User: What chemical problem does this site on the hydrogenase maturation factor HypA pose for an antibody Fv?

The target sequence is: MHELSLMDAVREQALEQAALHGAGRITAITLRVGSLAGVEIEALRLAHTVVMAGTIAAGSRLEIEAVSSECLCAACEQPFAARDGCCECPRCGRISRELLRGRELQLTSLDLD

The starting Fv is: VH: EVKLLESGPGLVAPSESLSITCTISGFSLSKYDFSWIRQPPGKGLEWLGVIEDNGKTFFNSLFKSRLSITRDNSKSQVFLEMDSLQTDDTAMYYCAKNNGNGEAHYWGQGTSVTVSS VL: EIVMTQSPKFMSTSIGDRVNITCKATQNTLNQVTWYQQKPGQSPQALIFLASSRHTGVPARFTGSGSGTDFTLTINNVKSEDLADYFCLQSFNIPLTFGSGTKLEIK

Co-folded model of the target and the binder:
């Protein structure tokens, strides 16, 4: 399961950071997740519960900044939402090659006690 | 065509503040995220932080207490401010336009900053 | 933070050769790895994103490979214009961190 493997990587980093800072608890984990990152957000929430169980991150908050995908149409000079990864401009029909956002997959912060 | 041009003071005395302006031309900046990166002489690159299109920022924790990143879409500018400079803050400072993966993709030419008495 | 250990620091090669530059991460990067080229006197330019995808306009002789913690940039059929510093970046964990760089010289 891709979301479980992702959350395993998050746990590895969170536990290492807690150890480096001498923290006894991880109270929050913040992720930035683009809609084109290939990740289901509700599956991530389930994976978080399962993967963090029995660790100092058990019961931590999972904060997800969901990033909607957008492309820029060079001809129209206007952003538009990417549909199913397709950057076809709804105004002129041209295909944009410029993705403004939507593929992000980042661990952005940890709250430690 | 996209251009980013950094403009800074060149020389700064220790303990003083640095202000660098990134001026963007060739596109509307309001849609993009921007990163600041620096390169000390003879050393590798250091990521300083990012400002998102909506004004939200993330900073490298090593610099977080000293950094401010702001933007003014009406002037087509992004700003880096850094307090309490020391000689090891001497570096080439770059602004960069992020792509849809959240990484610095198109970089400015950089501006050299020397911190010296 | 994730440390990116890049090797070699310096490489001298001949036109037509194949060159491998490696980055090793201290932790899983989820393949959020970018390779940059910085020619003398220029700002960095992105070559490869997501470990293996070429940016538009990048010659096919540049390829990225690897996964997890071990990544390689391969330059096939080296040309004189490939004289540059090369470095990797991980963008999974804030702060974003760069490899220390590889200086490629052409004999």

Model: The site spans a helix, strands and a loop, with exposed leucines among acidic and basic side chains. A binder faces greasy patches, mixed charges and backbone groups all at once. Structures and outcomes here all come from a prediction model, without lab measurement. Numbering is sequential along each chain; binder residues carry VH or VL, and all others are the target's.

User: What does VH F58W do in the opening round?

Model: It is expected to make little difference. The larger CDR-H2 ring keeps its contact with Thr108 and also reaches Ser109, to no evident benefit. The start remains the running best.

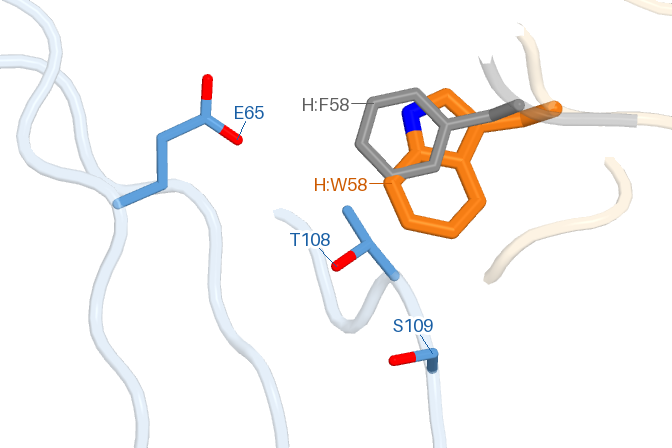
VH F58W near Glu65, Thr108 and Ser109, with the old side chain gray, the new one orange and target residues blue. Throughout, dashed lines are the polar contacts of just the one model drawn; the discussion ignores those that don't recur across predictions.

User: And VH G100Q, in CDR-H3?

Model: This is expected to hurt, so it is dropped. VH Gly100 forms backbone hydrogen bonds with Leu99, Gly102 and Arg103. Glutamine lies against the loop but keeps only the Arg103 bond, suggesting that its side chain disturbs a close backbone fit.

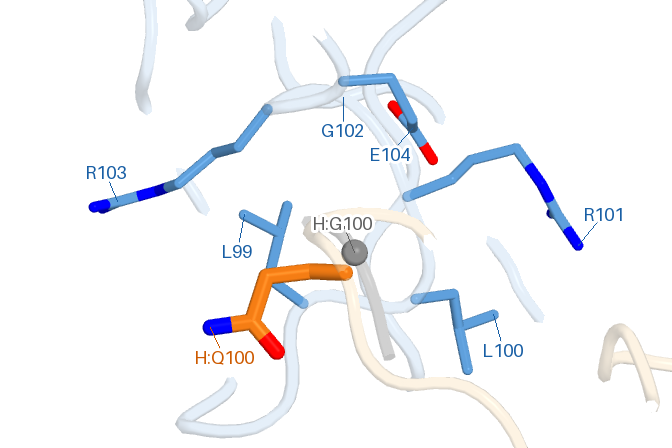
VH G100Q beside the target loop from Leu99 to Glu104.

User: What about VH K31Y, in CDR-H1?

Model: The design is more likely to bind, by the model, and becomes the running best. Lysine touches Pro79 and bonds to Arg101 through its backbone. Tyrosine keeps both, adds Leu72 and Leu100, and hydrogen-bonds to Gln78. Covering this hydrophobic patch with a ring probably outweighs the lost salt bridge between VH Asp33 and Arg32.

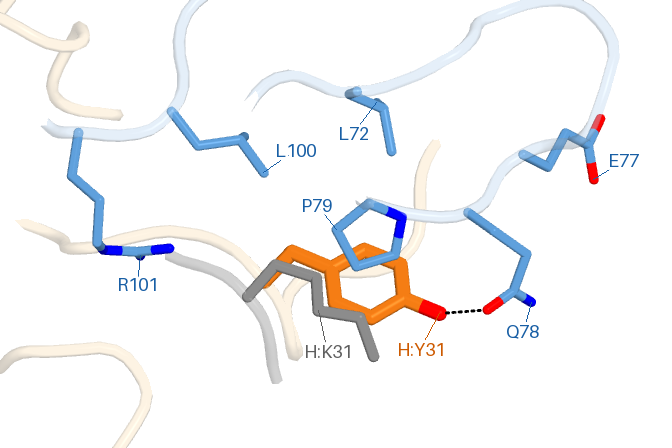
VH K31Y with Leu72, Gln78, Pro79, Leu100 and Arg101.

User: How do VH D53Y, VH K56R and VL N93V fare together?

Model: They give what is expected to be a stronger binder, and all are carried into the running best. In CDR-H2, VH Tyr53 rests on Arg101, giving up a salt bridge but removing a negative charge near Glu70. VH Arg56 keeps the bridge to Glu65, though close to Arg32. In CDR-L3, VL Val93 trades a hydrogen bond to Gln13 for nonpolar contact with Leu107 while still touching Gln13, and VL Phe92 reaches Ala9. Better hydrophobic packing may be responsible, but no substitution is isolated.

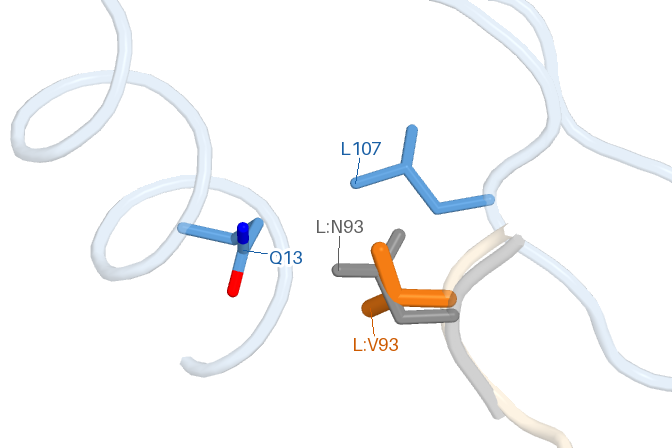
VL N93V with Gln13 and Leu107.

User: What happens with VH Y31H, VH E52L and VL Q32E?

Model: The result is far less likely to bind, by the model, and is discarded. The Fv docks differently: VH His31 leaves the hydrophobic patch for Arg32, Gln106 and Thr108. VH Leu52 loses glutamate's bridge to Arg32 and meets Leu100, while VL Glu32 leaves Leu105 and only grazes Ala81. With the whole pose shifted, blame cannot be assigned.

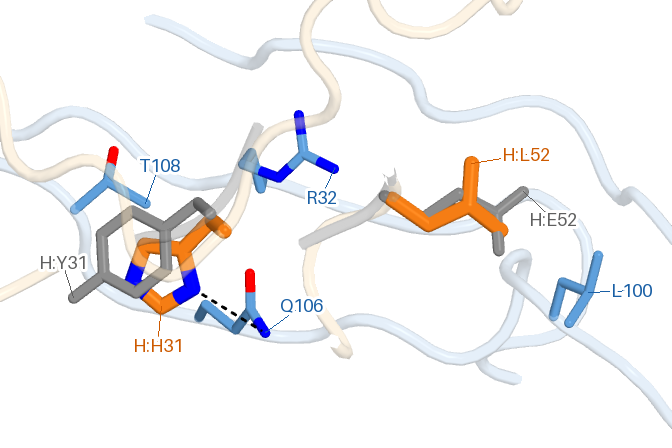
VH Y31H and VH E52L near Arg32, Leu100, Gln106 and Thr108, with the old binder laid onto the new pose.

User: And VH Y31R, VH G100Y and VL F92Y?

Model: A much weaker binder is expected, so the running best stands. VH Arg31 still covers the patch and bonds to the backbone of Glu77, while VL Tyr92 loses Ala9. VH Tyr100 keeps only the Arg103 backbone bond, and the bridges from VH Asp33 to Arg101 and VH Lys97 to Glu98 vanish. Crowding at the loop is a plausible contributor.

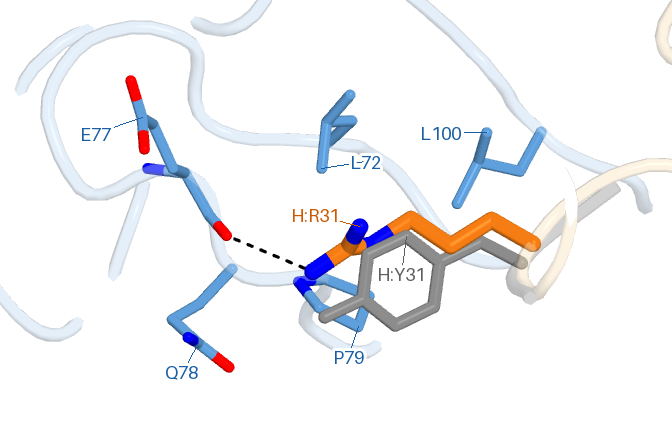
VH Y31R with Leu72, Glu77, Pro79 and Leu100.

User: What comes of VH Y32D, VH D33E and VH R56K?

Model: Predicted binding holds about level, and they are not kept. VH Asp32 gives up tyrosine's contacts with Glu98 and Leu100 and puts like charges together. VH Glu33 bridges to Arg32 instead of Arg101, and VH Lys56 still pairs with Glu65. New contacts, such as VH Phe27 against Leu72, may offset the losses.

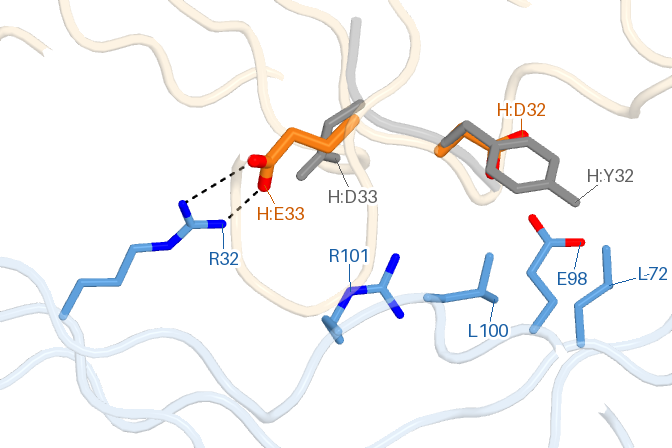
VH Y32D and VH D33E near Arg32, Glu98, Leu100 and Arg101.

User: How about VH D33L, VH G100A and VL I94L?

Model: This set is expected to hurt and is left behind. VH Leu33 cannot form the bridge to Arg101, and VH Ala100 loses the backbone bonds to Leu99 and Gly102. VL Leu94 preserves isoleucine's contacts with Leu107 and Thr108, so the VH substitutions are the likelier causes.

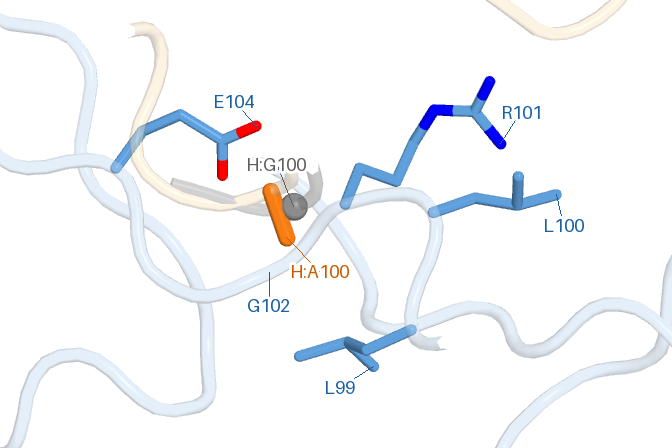
VH G100A beside Leu99, Leu100, Arg101 and Gly102.

User: What does VL N31E do, in CDR-L1?

Model: Little change is expected, and it is not adopted. Neither side chain has a lasting contact with the target.

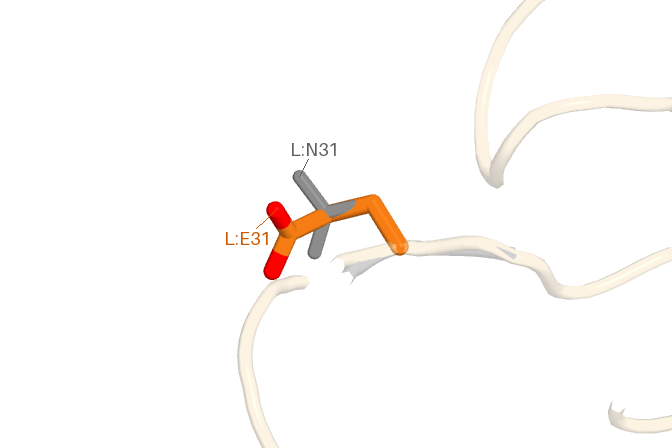
VL N31E, with no target residue near enough to draw.

User: And VH Y32H, VL N28M and VL I94W?

Model: The design is about as likely to bind, by the model, leaving the running best in place. VH His32 retains the hydrogen bond to Glu98 and contact with Leu100. VL Met28 exchanges contact with Ala9 for a backbone bond to Glu12. VL Trp94 keeps its backbone bond to Leu107 and spreads onto Arg32 and Gln106, but VH Phe58 loses Thr108.

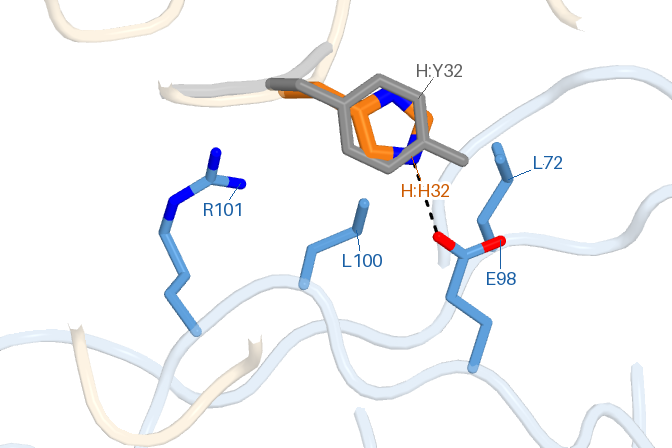
VH Y32H with Leu72, Glu98, Leu100 and Arg101.

User: What about VH G100R, VH N101W and VL Q32L?

Model: These are expected to make a weaker binder and are dropped. VH Arg100 loses the Leu99 and Gly102 backbone bonds and brings positive charge near Arg103; the VH Lys97 bridge to Glu98 also goes. VH Trp101 and VL Leu32 still touch Arg103 and Leu105 respectively, so suspicion falls mainly on the arginine.

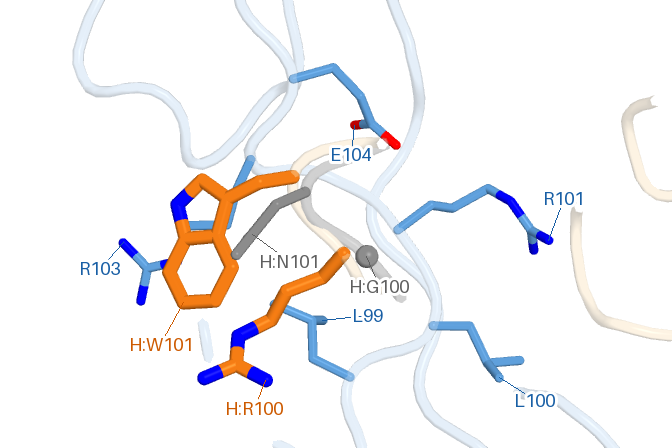
VH G100R and VH N101W near Leu99, Arg101, Arg103 and Glu104.

User: How does VH G100S fare?

Model: It is expected neither to help nor to hurt, so glycine stays. Serine loses the Leu99 backbone bond but, unlike glutamine, keeps those to both Gly102 and Arg103, which may be enough.

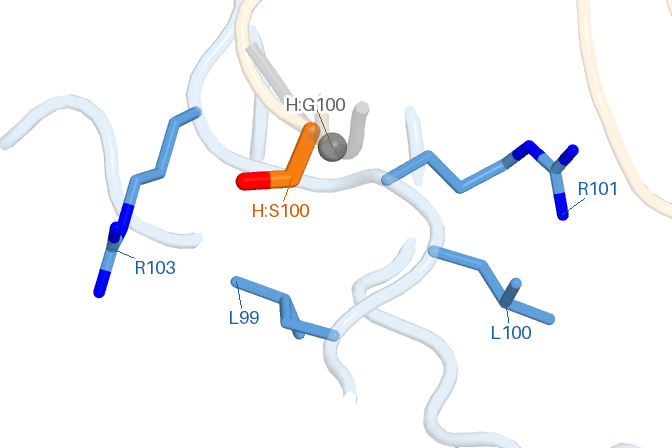
VH G100S beside Leu99, Leu100, Arg101 and Arg103.

User: And VH Y31S, VH R56N and VL V93S?

Model: The model makes this design less likely to bind, and it is set aside. VH Ser31 loses Leu72 and Pro79, VH Asn56 loses the Glu65 bridge, and VL Ser93 hydrogen-bonds to Gln13 but leaves Leu107. Smaller polar side chains seem to cover too little, though their separate costs are unknown.

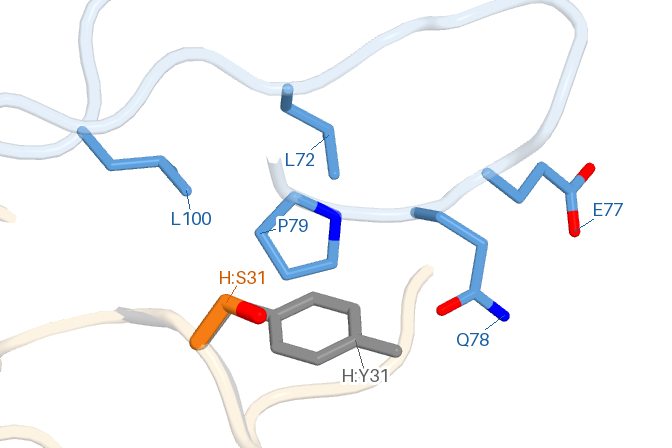
VH Y31S near Leu72, Pro79 and Leu100.

User: What does VL S53D do, in CDR-L2?

Model: Expected binding is essentially unchanged, as is the running best. Neither serine nor aspartate steadily reaches the target.

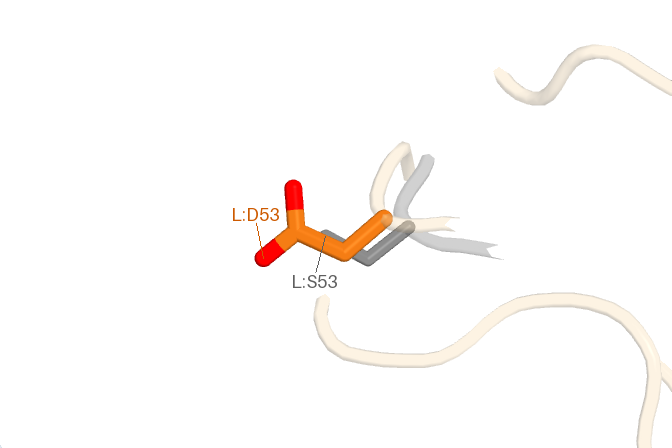
VL S53D, with no target residue within drawing range.

User: What follows from VH Y32F, VH Y53G and VH K97G?

Model: A binder of similar strength is expected, and none is carried forward. VH Phe32 and VH Gly97 both lose Glu98, and VH Gly53 hardly reaches Arg101. Meanwhile VH Phe27 meets Leu72 and Glu77, and VH Asp33 regains Arg32. These gains may compensate, or the lost contacts may matter little.

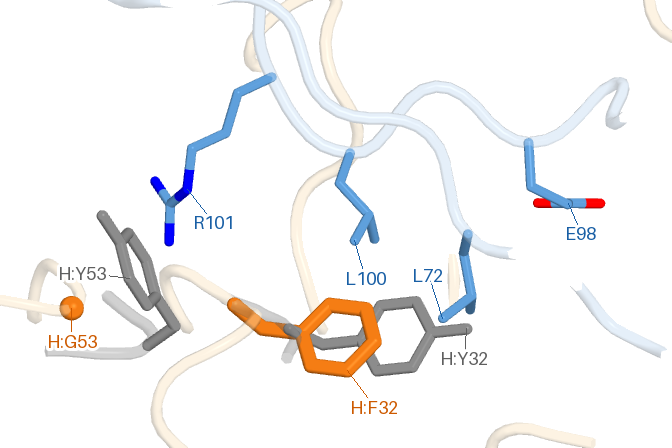
VH Y32F and VH Y53G near Leu72, Glu98, Leu100 and Arg101.

User: How about VH G100L, VL S91N and VL L96I?

Model: The likelihood of binding stays much the same, by the model, so they are not kept. VL Asn91 turns a faint contact with Gln106 into a hydrogen bond, while VL Ile96 drifts clear of it. VH Leu100, like serine, keeps the Gly102 and Arg103 backbone bonds, suggesting that backbone fit matters more than size alone.

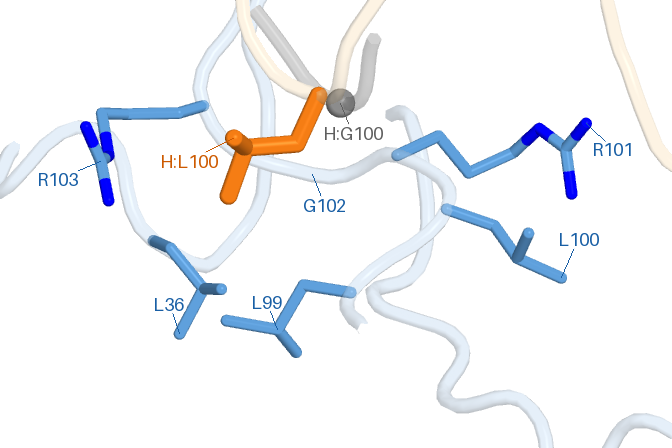
VH G100L with Leu36, Leu99, Arg101, Gly102 and Arg103.

User: And VH S30K, VH Y53D and VH G102T?

Model: No real change is expected, and the running best stands. VH Lys30 and VH Thr102 make no lasting contact, and VH Asp53 restores the bridge to Arg101, so tyrosine there seems dispensable. VH Gly100 swaps its Gly102 backbone bond for one to Leu100, so the exact partner can apparently vary.

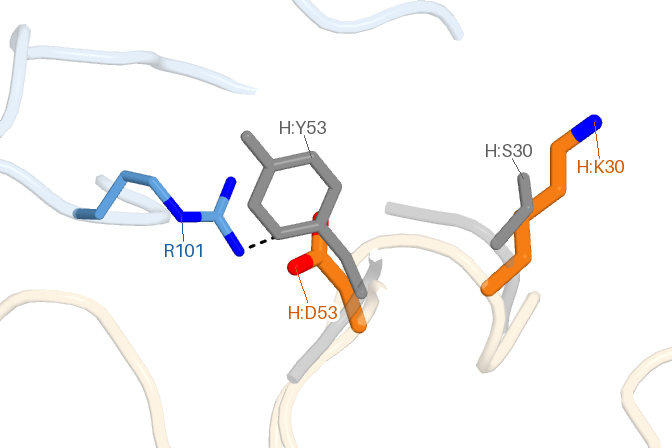
VH Y53D and VH S30K, with the target's Arg101.

User: Which design is best overall?

Model: The one from round four, carrying VH K31Y, VH D53Y, VH K56R and VL N93V. It is expected to be a far stronger binder than the start, and its interface is confidently predicted.

Its sequence is: VH: EVKLLESGPGLVAPSESLSITCTISGFSLSYYDFSWIRQPPGKGLEWLGVIEYNGRTFFNSLFKSRLSITRDNSKSQVFLEMDSLQTDDTAMYYCAKNNGNGEAHYWGQGTSVTVSS VL: EIVMTQSPKFMSTSIGDRVNITCKATQNTLNQVTWYQQKPGQSPQALIFLASSRHTGVPARFTGSGSGTDFTLTINNVKSEDLADYFCLQSFVIPLTFGSGTKLEIK

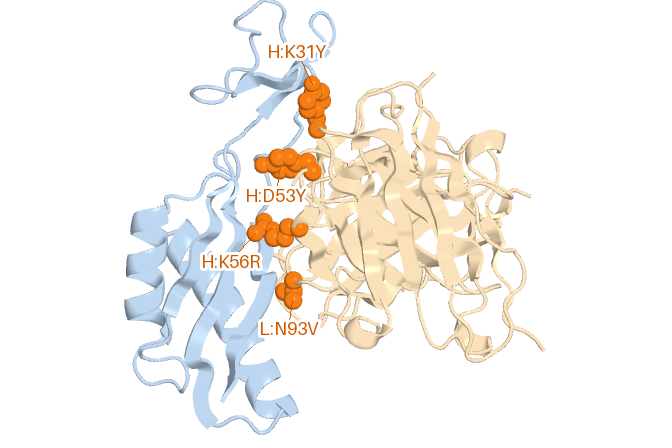
The final complex, target pale blue and binder pale orange, with side chains that differ from the start as orange spheres.

User: What does this target want from a binder?

Model: The predictions favor tyrosine at VH 31 over Leu72, Pro79 and Leu100, the only gain traced to a single substitution. At VH 100 they favor backbone pairing with the Leu99 to Arg103 loop: glycine suits it, serine is tolerated, and so is leucine in combination. VL Phe92 and VL Ile94 pair with the backbone of Leu107, and a nonpolar VL Val93 between them appears useful. Acids at VH 33 and VH 52 and a base at VH 56 complement Arg101, Arg32 and Glu65, though none is tested alone.

The model argues against glutamine at VH 100 and, less certainly, alanine, arginine or tyrosine there. Stripping hydrophobic cover and salt bridges together also looks costly, while added charge at VL 31 or VL 53, away from the target, offers no predicted gain.